Target, an AB hydrolase-1 domain-containing protein from Pseudomonadota: MNSGPQAYVQAQALFLYPADWIAANSARLADDEAHALAHFPDTENLLRRIHALETFNIEAELARIQTPTLLIANRDDMLVPWQQSRHLAKVLPNARLVLLEYGGHASSISDPLPFQRALLDFLSAQT

Starting minibinder, 76 residues: SDIFAIVLFLEEDGVFKVAFLFRRDDDDDPTLRTDDERISLEELLSRLLKFVEKRKDDPENTVIVFSSSFFFILFS

Structure prediction before any mutation:
């Protein structure tokens, strides 16, 4: 009966991390879960903010930015569809998309080495 | 040549964070300065545009990193 908020927090992990990572890191997540119960935003509101990125009218401003831009996205991201980053890559005149296959939304935590390599390779290529 | 980057990322609670990455030419370990400030999308755009304007005279050493899944806090 009173499992709603706890169910929300547990369900949020599924949006952030791959299932096998969740299983392997349950103690770490349990600490985070207890901490997050007091401060977790509504999942629907979070999804609306992510969707607002797609519909917010900053595209015209971004289209004028020639600065070399790296976009890193995860194909398995349950929170932010990677297609939003693909769209941004089409709008930005000088962008490179790196699409990682594993790690979920928080891949810099759950699978940090491919993320770091993409960043460092990009930085090295700019010189 | 030194590289200046603005790193823009979305955290799990739907708020944006900004970090600045500076890499000196002779240093393989980039310096990261993370603002603790949580910001709206409108403020993110403002900071991005200000960064681009500030760096307009040195575009070859200026980059943007945008990550929907990046918690660059790993270095802080």
């Amino acid at each position: 009966m009173n499992s709603g908020p706890q169910a929300y927090v547990q369900a949020q992990a599924l949006f952030l991390y791959p299932a096998d990572w969740i299983a392997a890191n349950s103690a770490r997540l349990a600490d985070d879960e207890a901490h997050a119960l007091a401060h977790f935003p509504d999942t629907e509101n979070l999804l609306r903010r992510i969707h607002a990125l797609e519909t917010f009218n900053i595209e015209a401003e971004l289209a004028r930015i020639q600065t070399p831009t790296l976009l890193i996205a995860n194909r398995d991201d349950m929170l932010v569809p990677w297609q939003q980053s693909r769209h941004l890559a089409k709008v930005l005149p000088n962008a490179r998309l790196v699409l990682l296959e594993y790690g979920g939304h928080a891949s810099s935590i759950s699978d940090p080495l491919p993320f770091q390599r993409a960043l460092l390779d990009f930085l090295s290529a700019q010189t | 040549s030194d590289i200046f980057a603005i790193v823009l990322f979305l955290e799990e609670d739907g708020v944006f964070k900004v970090a600045f990455l500076f890499r000196r030419d002779d240093d393989d370990d980039p310096t990261l300065r993370t603002d603790d400030e949580r910001i709206s999308l409108e403020e993110l755009l403002s900071r991005l545009l200000k960064f681009v304007e500030k760096r307009k005279d040195d575009p070859e050493n200026t980059v943007i990193v945008f990550s929907s899944s990046f918690f660059f806090i790993l270095f802080s």

The site centred on a target strand running from Thr69 to Ala73. Around it lay a helical stretch bearing Ile58 and Leu62, a loop around His105, and a helix presenting Phe115, Leu119 and Leu123. All structures and binding outcomes here came from computed models of the complex, and none was measured.

## Step 1: E12G+L41G

Here E12G+L41G kept predicted binding about steady. The mutations removed an acidic side chain from a binder loop and a hydrophobic one from its first helix. Neither the starting design nor the variant docked reliably, so there were no contacts to compare. The starting design remained the parent sequence.

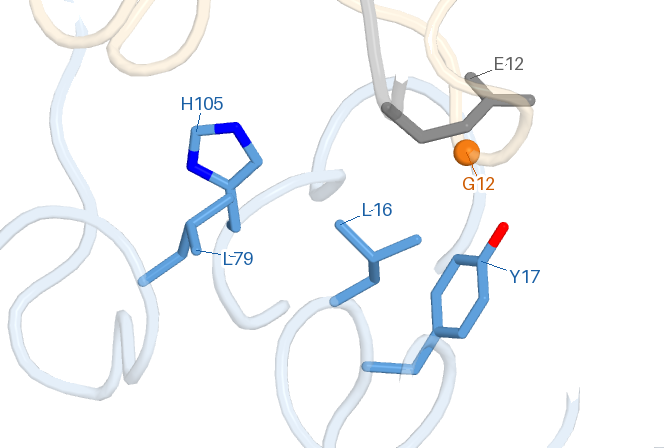
E12G near target Leu16, Tyr17, Leu79 and His105, with the old side chain gray, the new one orange and target residues blue. The close-ups each come from a single predicted structure, whose polar contacts are dashed; the text counts only contacts that most of the models share.

## Step 2: I64A+F71Y

As far as modelled binding went, I64A+F71Y was detrimental. Ala64 shortened a side chain in the binder's fourth strand, and Tyr71 added a hydroxyl to the following loop. Alanine favors strands less than isoleucine does, which may have mattered, but no dependable complex was available to explain the loss. The pair was dropped.

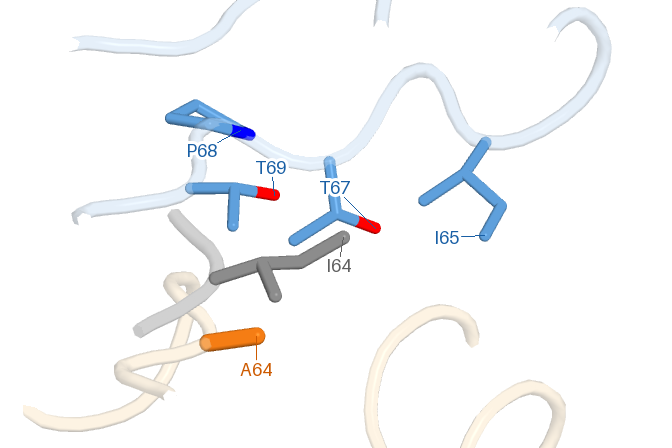
I64A beside target Ile65, Thr67, Pro68 and Thr69.

## Step 3: L48Q

Per the model, L48Q probably lowered affinity for the target. Placement was uncertain both before and after. A polar amide in place of leucine may have disrupted a hydrophobic face of the binder's first helix, and Leu48 was retained.

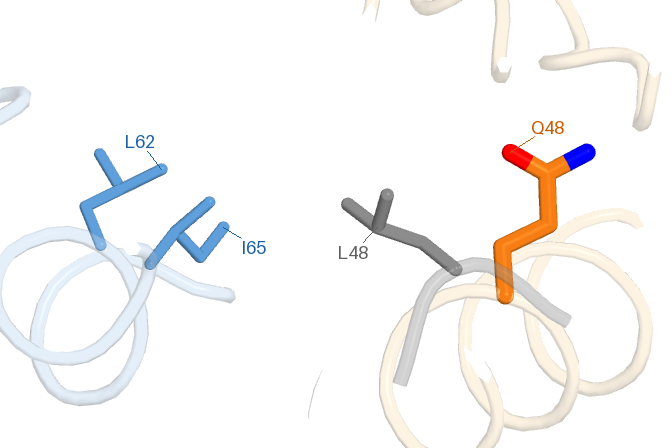
L48Q near target Leu62 and Ile65.

## Step 4: L10P+V15F

The short version for L10P+V15F: better predicted binding. The binder now settled into a defined position. Its Pro10, in the first strand, grazed target Val80, while its Phe15, in the second, found no consistent partner. Such sparse contacts did not account for the gain, and an effect on the binder's own shape was possible. Neither mutation could be credited alone, and both entered the parent sequence.

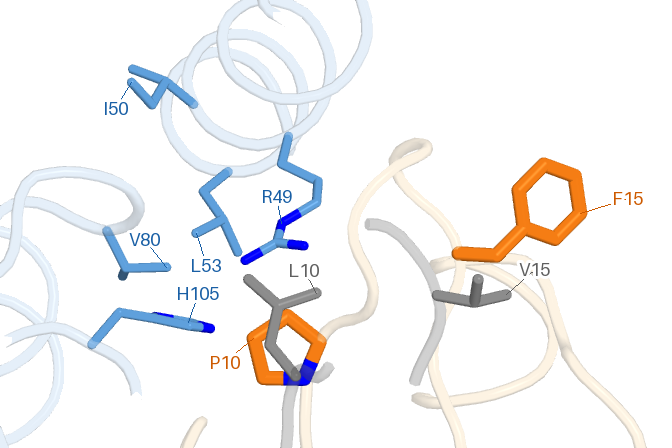
L10P+V15F with target Arg49, Ile50, Leu53, Val80 and His105.

## Step 5: I64K+F70I

Bearing I64K+F70I, the binder was predicted to bind much less strongly. In the parent sequence, binder Ile64 rested against target Thr67 and Thr69 and made backbone hydrogen bonds with Pro68 and Leu70, pairing the two chains like strands of a sheet. Binder Phe70 lay against target Phe115 and Leu119.

The variant had no reliable placement and was discarded. A flexible, charged lysine at the paired strand and the loss of an aromatic ring at a hydrophobic patch were both plausible causes.

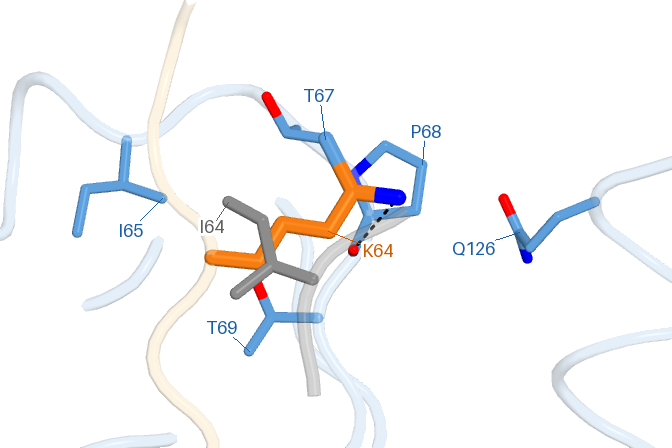
I64K among target Ile65, Thr67, Pro68, Thr69 and Gln126.

## Step 6: G14Q+R23A

G14Q+R23A was expected to weaken the complex. Both positions belonged to the binder's second strand, where Gly14 had no regular target contact and Arg23 only brushed target Leu123 and Ser124. Those slight contacts did little to explain why the variant stopped docking convincingly. Glycine may have been needed for the bend out of the preceding loop. The parent sequence stood.

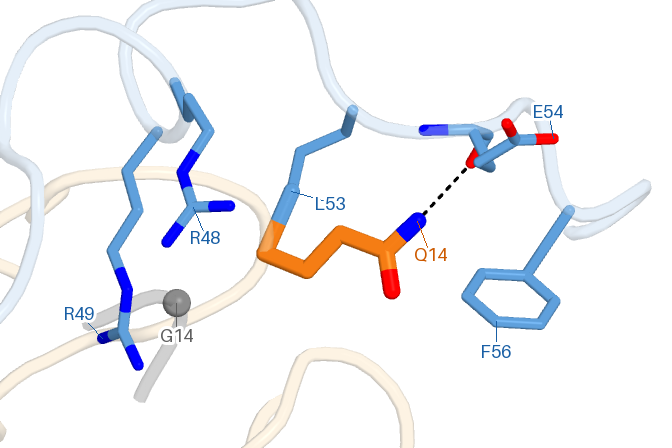
G14Q with target Arg48, Arg49, Leu53, Glu54 and Phe56.

## Step 7: E12D+I64T

Here E12D+I64T sharply lowered predicted binding, and no clear arrangement survived. Binder Glu12 had leaned on target Pro41, and aspartate offered the same charge with less nonpolar reach. Threonine preserved the branching of binder Ile64 but presented a smaller, more polar surface to target Thr67 and Thr69.

The pair was rejected. Alanine, lysine and threonine at position 64 had all accompanied losses, suggesting a preference for hydrophobic bulk, although each came with a second mutation.

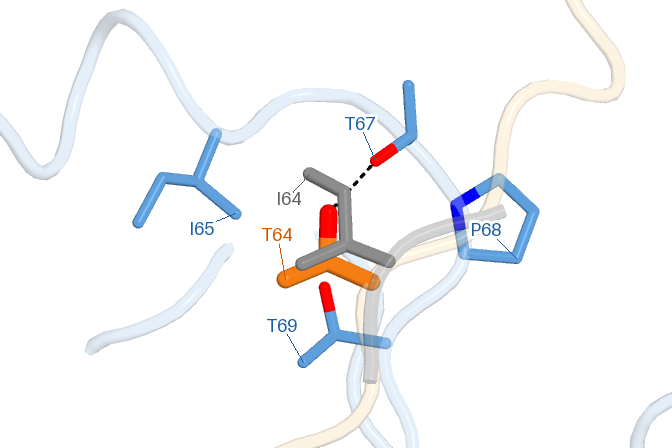
I64T next to target Ile65, Thr67, Pro68 and Thr69.

## Step 8: E12P+F72Y

As far as computed binding went, E12P+F72Y was highly beneficial. Binder Pro12 kept the contact with target Pro41 and added Leu79. Its nonpolar ring plausibly suited those neighbours and stiffened the loop. In the binder's tail, Phe72 had only skimmed target Ser108, whereas Tyr72 nestled against His105, Ala106 and Ile109. Binder Leu45 also gained contact with target Leu62.

Both mutated positions packed more extensively, so the credit could not be divided. Both joined the parent sequence.

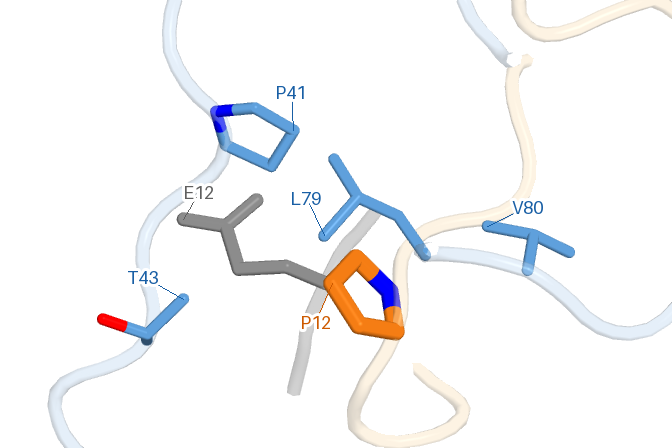
E12P with target Pro41, Thr43, Leu79 and Val80, the old binder overlaid on the new pose.

## Step 9: S68T+S69P

Per the model, S68T+S69P probably reduced affinity. In the loop after the binder's fourth strand, Ser69 had contacted target Ala106 and Phe115 and hydrogen-bonded with Ser107 and Ser108. Proline, having neither a hydroxyl nor a backbone NH, lost these interactions and lay against target Ser85 as the binder shifted.

Binder Thr68 made hydrogen bonds to target Ile72 and His105, where Ser68 had only lightly met Val80 and His105. Binder Pro10 also reached target His105, and Ile3 reached Thr127. However, binder Pro12, Leu41 and Leu45 lost target Leu79, Ile58 and Leu62, respectively. The new contacts apparently failed to compensate, and both serines stayed.

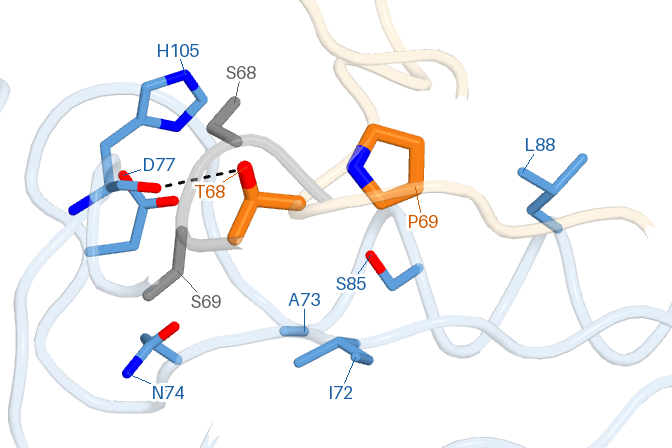
S68T+S69P with target Ile72, Ala73, Asn74, Asp77, Ser85, Leu88 and His105, the old binder overlaid on the new pose.

## Step 10: G14P

The short version for G14P: much worse computed binding. Binder Gly14 had no lasting target contact, yet its replacement left the complex poorly defined. Together with the glutamine variant in step 6, this suggested that the position needed backbone freedom, which proline restricts most. Gly14 was kept.

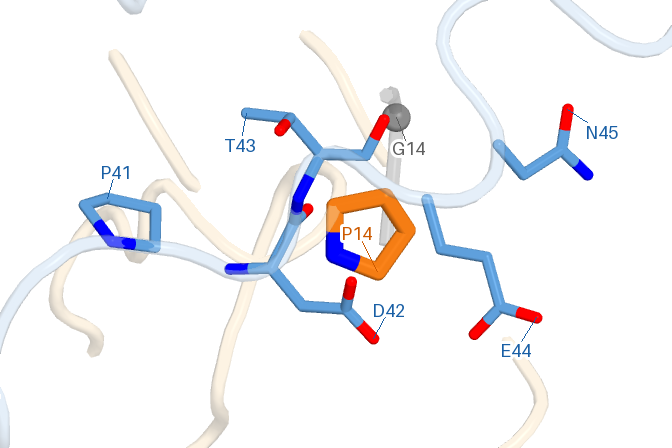
G14P near target Pro41, Asp42, Thr43, Glu44 and Asn45, the variant overlaid on the earlier design's pose.

## Step 11: E11F+E42Y

With E11F+E42Y, the modelled binder bound far less strongly. Glu11, in the binder's first strand, had been at the fringe of target Val80, while Glu42, in its first helix, had rested on target Ile58. The variant could not be placed with confidence and was set aside. Two bulky rings may have crowded the interface, or the lost negative charges may have mattered.

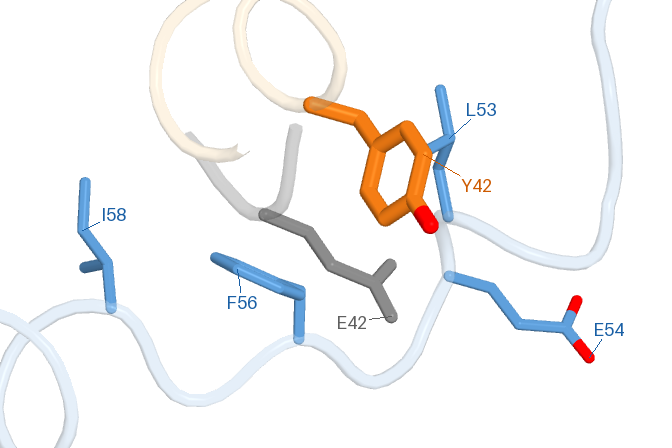
E42Y with target Leu53, Glu54, Phe56 and Ile58.

## Step 12: D13N+F15W

D13N+F15W was expected to weaken the complex greatly. Binder Asp13, in a loop, had made glancing contact with target Asp42 and Asn45, whereas Asn13 lay against Arg49. Binder Trp15 just reached target Asn45 and Arg49, where Phe15 had no consistent contact. Binder Ile3 and Val65 also picked up target Thr127 and Leu119.

These added contacts did not explain the decline. Removing a negative charge near target Arg49 was one possible cost. Neither mutation was kept.

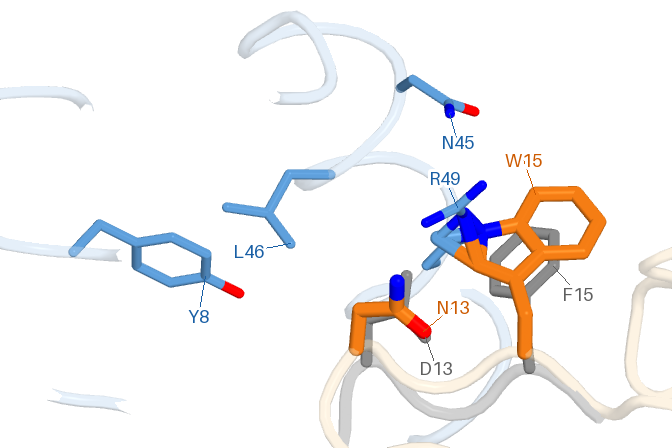
D13N+F15W with target Tyr8, Asn45, Leu46 and Arg49, the old binder overlaid on the new pose.

## Step 13: E60Q+F75A

Here E60Q+F75A left predicted binding roughly unchanged. Binder position 60, in a loop, stayed at the margin of target Gln126 with either side chain. Near the binder's end, Ala75 lacked the backbone hydrogen bond that Phe75 had made to target His39, and binder Ser69 lost contact with target Phe115. These interactions seemed to contribute little in this arrangement. The parent sequence was unchanged.

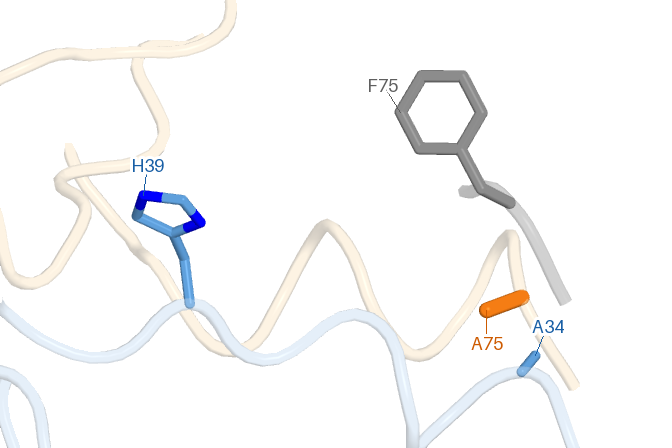
F75A near target Ala34 and His39.

## Step 14: E11R

As far as predicted binding went, E11R was strongly detrimental. Binder Glu11 had grazed target Val80, while Arg11 came just within reach of target Arg49, bringing like charges together. Binder Ile3 gained target Gln126 and Thr127, and Val65 gained Leu119, but Leu45 lost Leu62 and Tyr72 lost His105.

This single mutation showed that a peripheral residue could affect distant packing. Repulsion may have contributed, though the loss of glutamate itself would also fit step 11. Glu11 was retained.

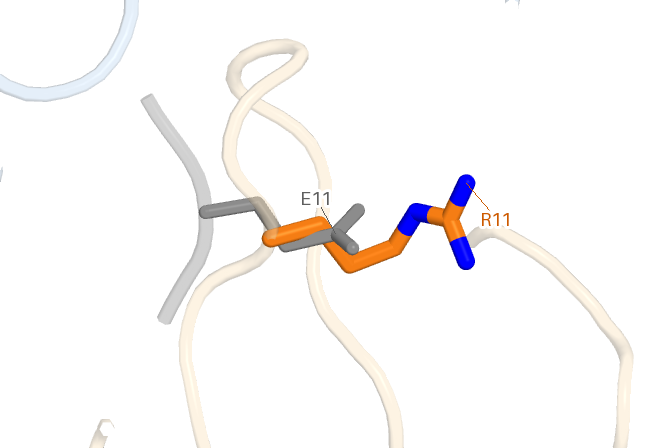
E11R, the old binder overlaid on the new pose, with no target residue close enough to be drawn.

## Step 15: E11V+V65A

Per the model, E11V+V65A probably lowered affinity substantially, and the variant lacked a trustworthy docking position. Binder Glu11 and Val65 had only light contacts, with target Val80 and Leu70 respectively. Alanine may have weakened the binder's pairing strand. Still, aromatic, basic and aliphatic replacements of Glu11 had now all accompanied large losses, pointing to a role for the glutamate that its contacts did not reveal. The pair was dropped.

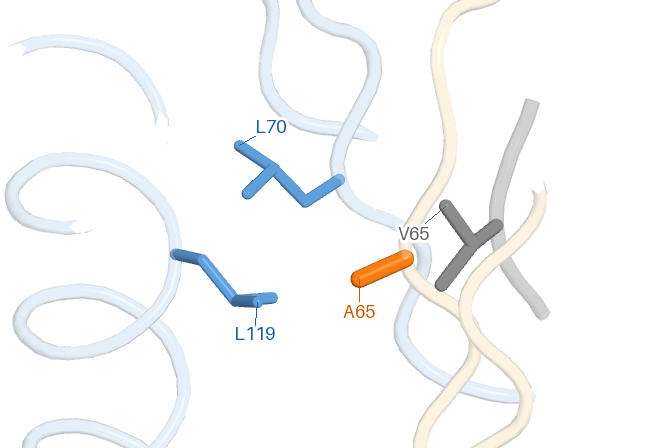
V65A beside target Leu70 and Leu119.

## Step 16: L49P

The short version for L49P: binding was predicted to be far weaker. Leu49, in the binder's first helix, had sat against target Ile65, and the variant no longer adopted a dependable position. Proline probably both distorted the helix and removed a hydrophobic contact. Leu49 stayed.

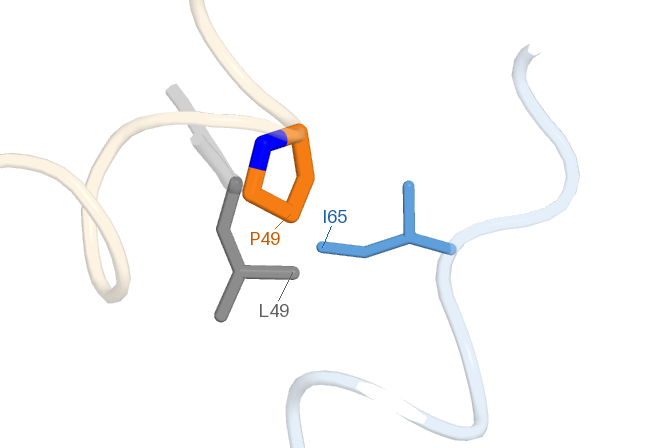
L49P next to target Ile65.

## Step 17: I73S

Bearing I73S, the binder was predicted to bind more strongly. Ile73, in the binder's tail, had contacted target Ser108 and Phe115, whereas Ser73 had no persistent partner. Binder Val65 gained target Leu119, but that contact had also appeared in steps 12 and 14, where predicted binding fell, so it was not a sufficient explanation. A small polar residue may have let the tail's other hydrophobic side chains settle better. The mutation was carried forward.

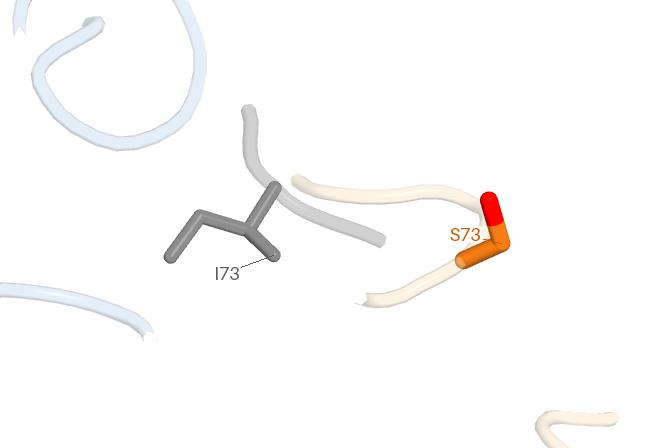
I73S, the old binder overlaid on the new pose, with no target residue near enough to be drawn.

## The resulting design

The best design combined L10P+V15F+E12P+F72Y+I73S. It had a confidently modelled interface and far better predicted binding than the start.

Final sequence: SDIFAIVLFPEPDGFFKVAFLFRRDDDDDPTLRTDDERISLEELLSRLLKFVEKRKDDPENTVIVFSSSFFYSLFS

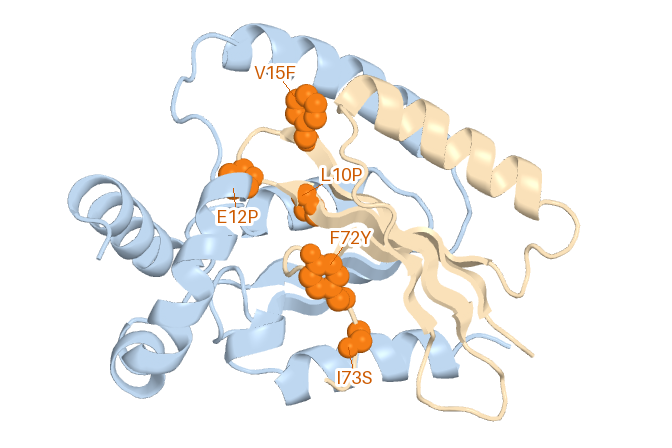
The whole final complex, with the target pale blue, the binder pale orange and side chains that differ from the start as orange spheres.

## What the predictions favored

The predictions favored a hydrophobic binder strand paired with the target's strand. Binder Ile64, Phe66 and Ser68 made backbone hydrogen bonds along target Pro68, Leu70 and Ile72, while Phe66 also packed against Leu71 and Leu88. Just beyond, binder Ser69 supplied a small hydrogen-bonding side chain to the target's His105 to Ser108 stretch.

Nonpolar side chains covered both flanks. Binder Leu41, Leu45, Leu48 and Leu49 lined the target surface around Ile58, Leu62 and Ile65. Binder Leu21, Val65, Phe71, Leu74 and Phe75 covered the helix bearing target Phe115, Leu119, Leu120 and Leu123, although Phe75 had appeared dispensable earlier. Compact prolines at binder positions 10 and 12 met target Val80, with Pro12 also reaching Pro41 and Leu79. Position 73 did better with serine than with isoleucine.

The models argued against proline at binder positions 14 and 49, glutamine at 48, and replacing Glu11. On evidence from paired mutations only, they also disfavored smaller or polar residues at 64 and disturbing Ser68 and Ser69. Extra contacts alone were a poor guide, since several variants gained them while predicted binding fell.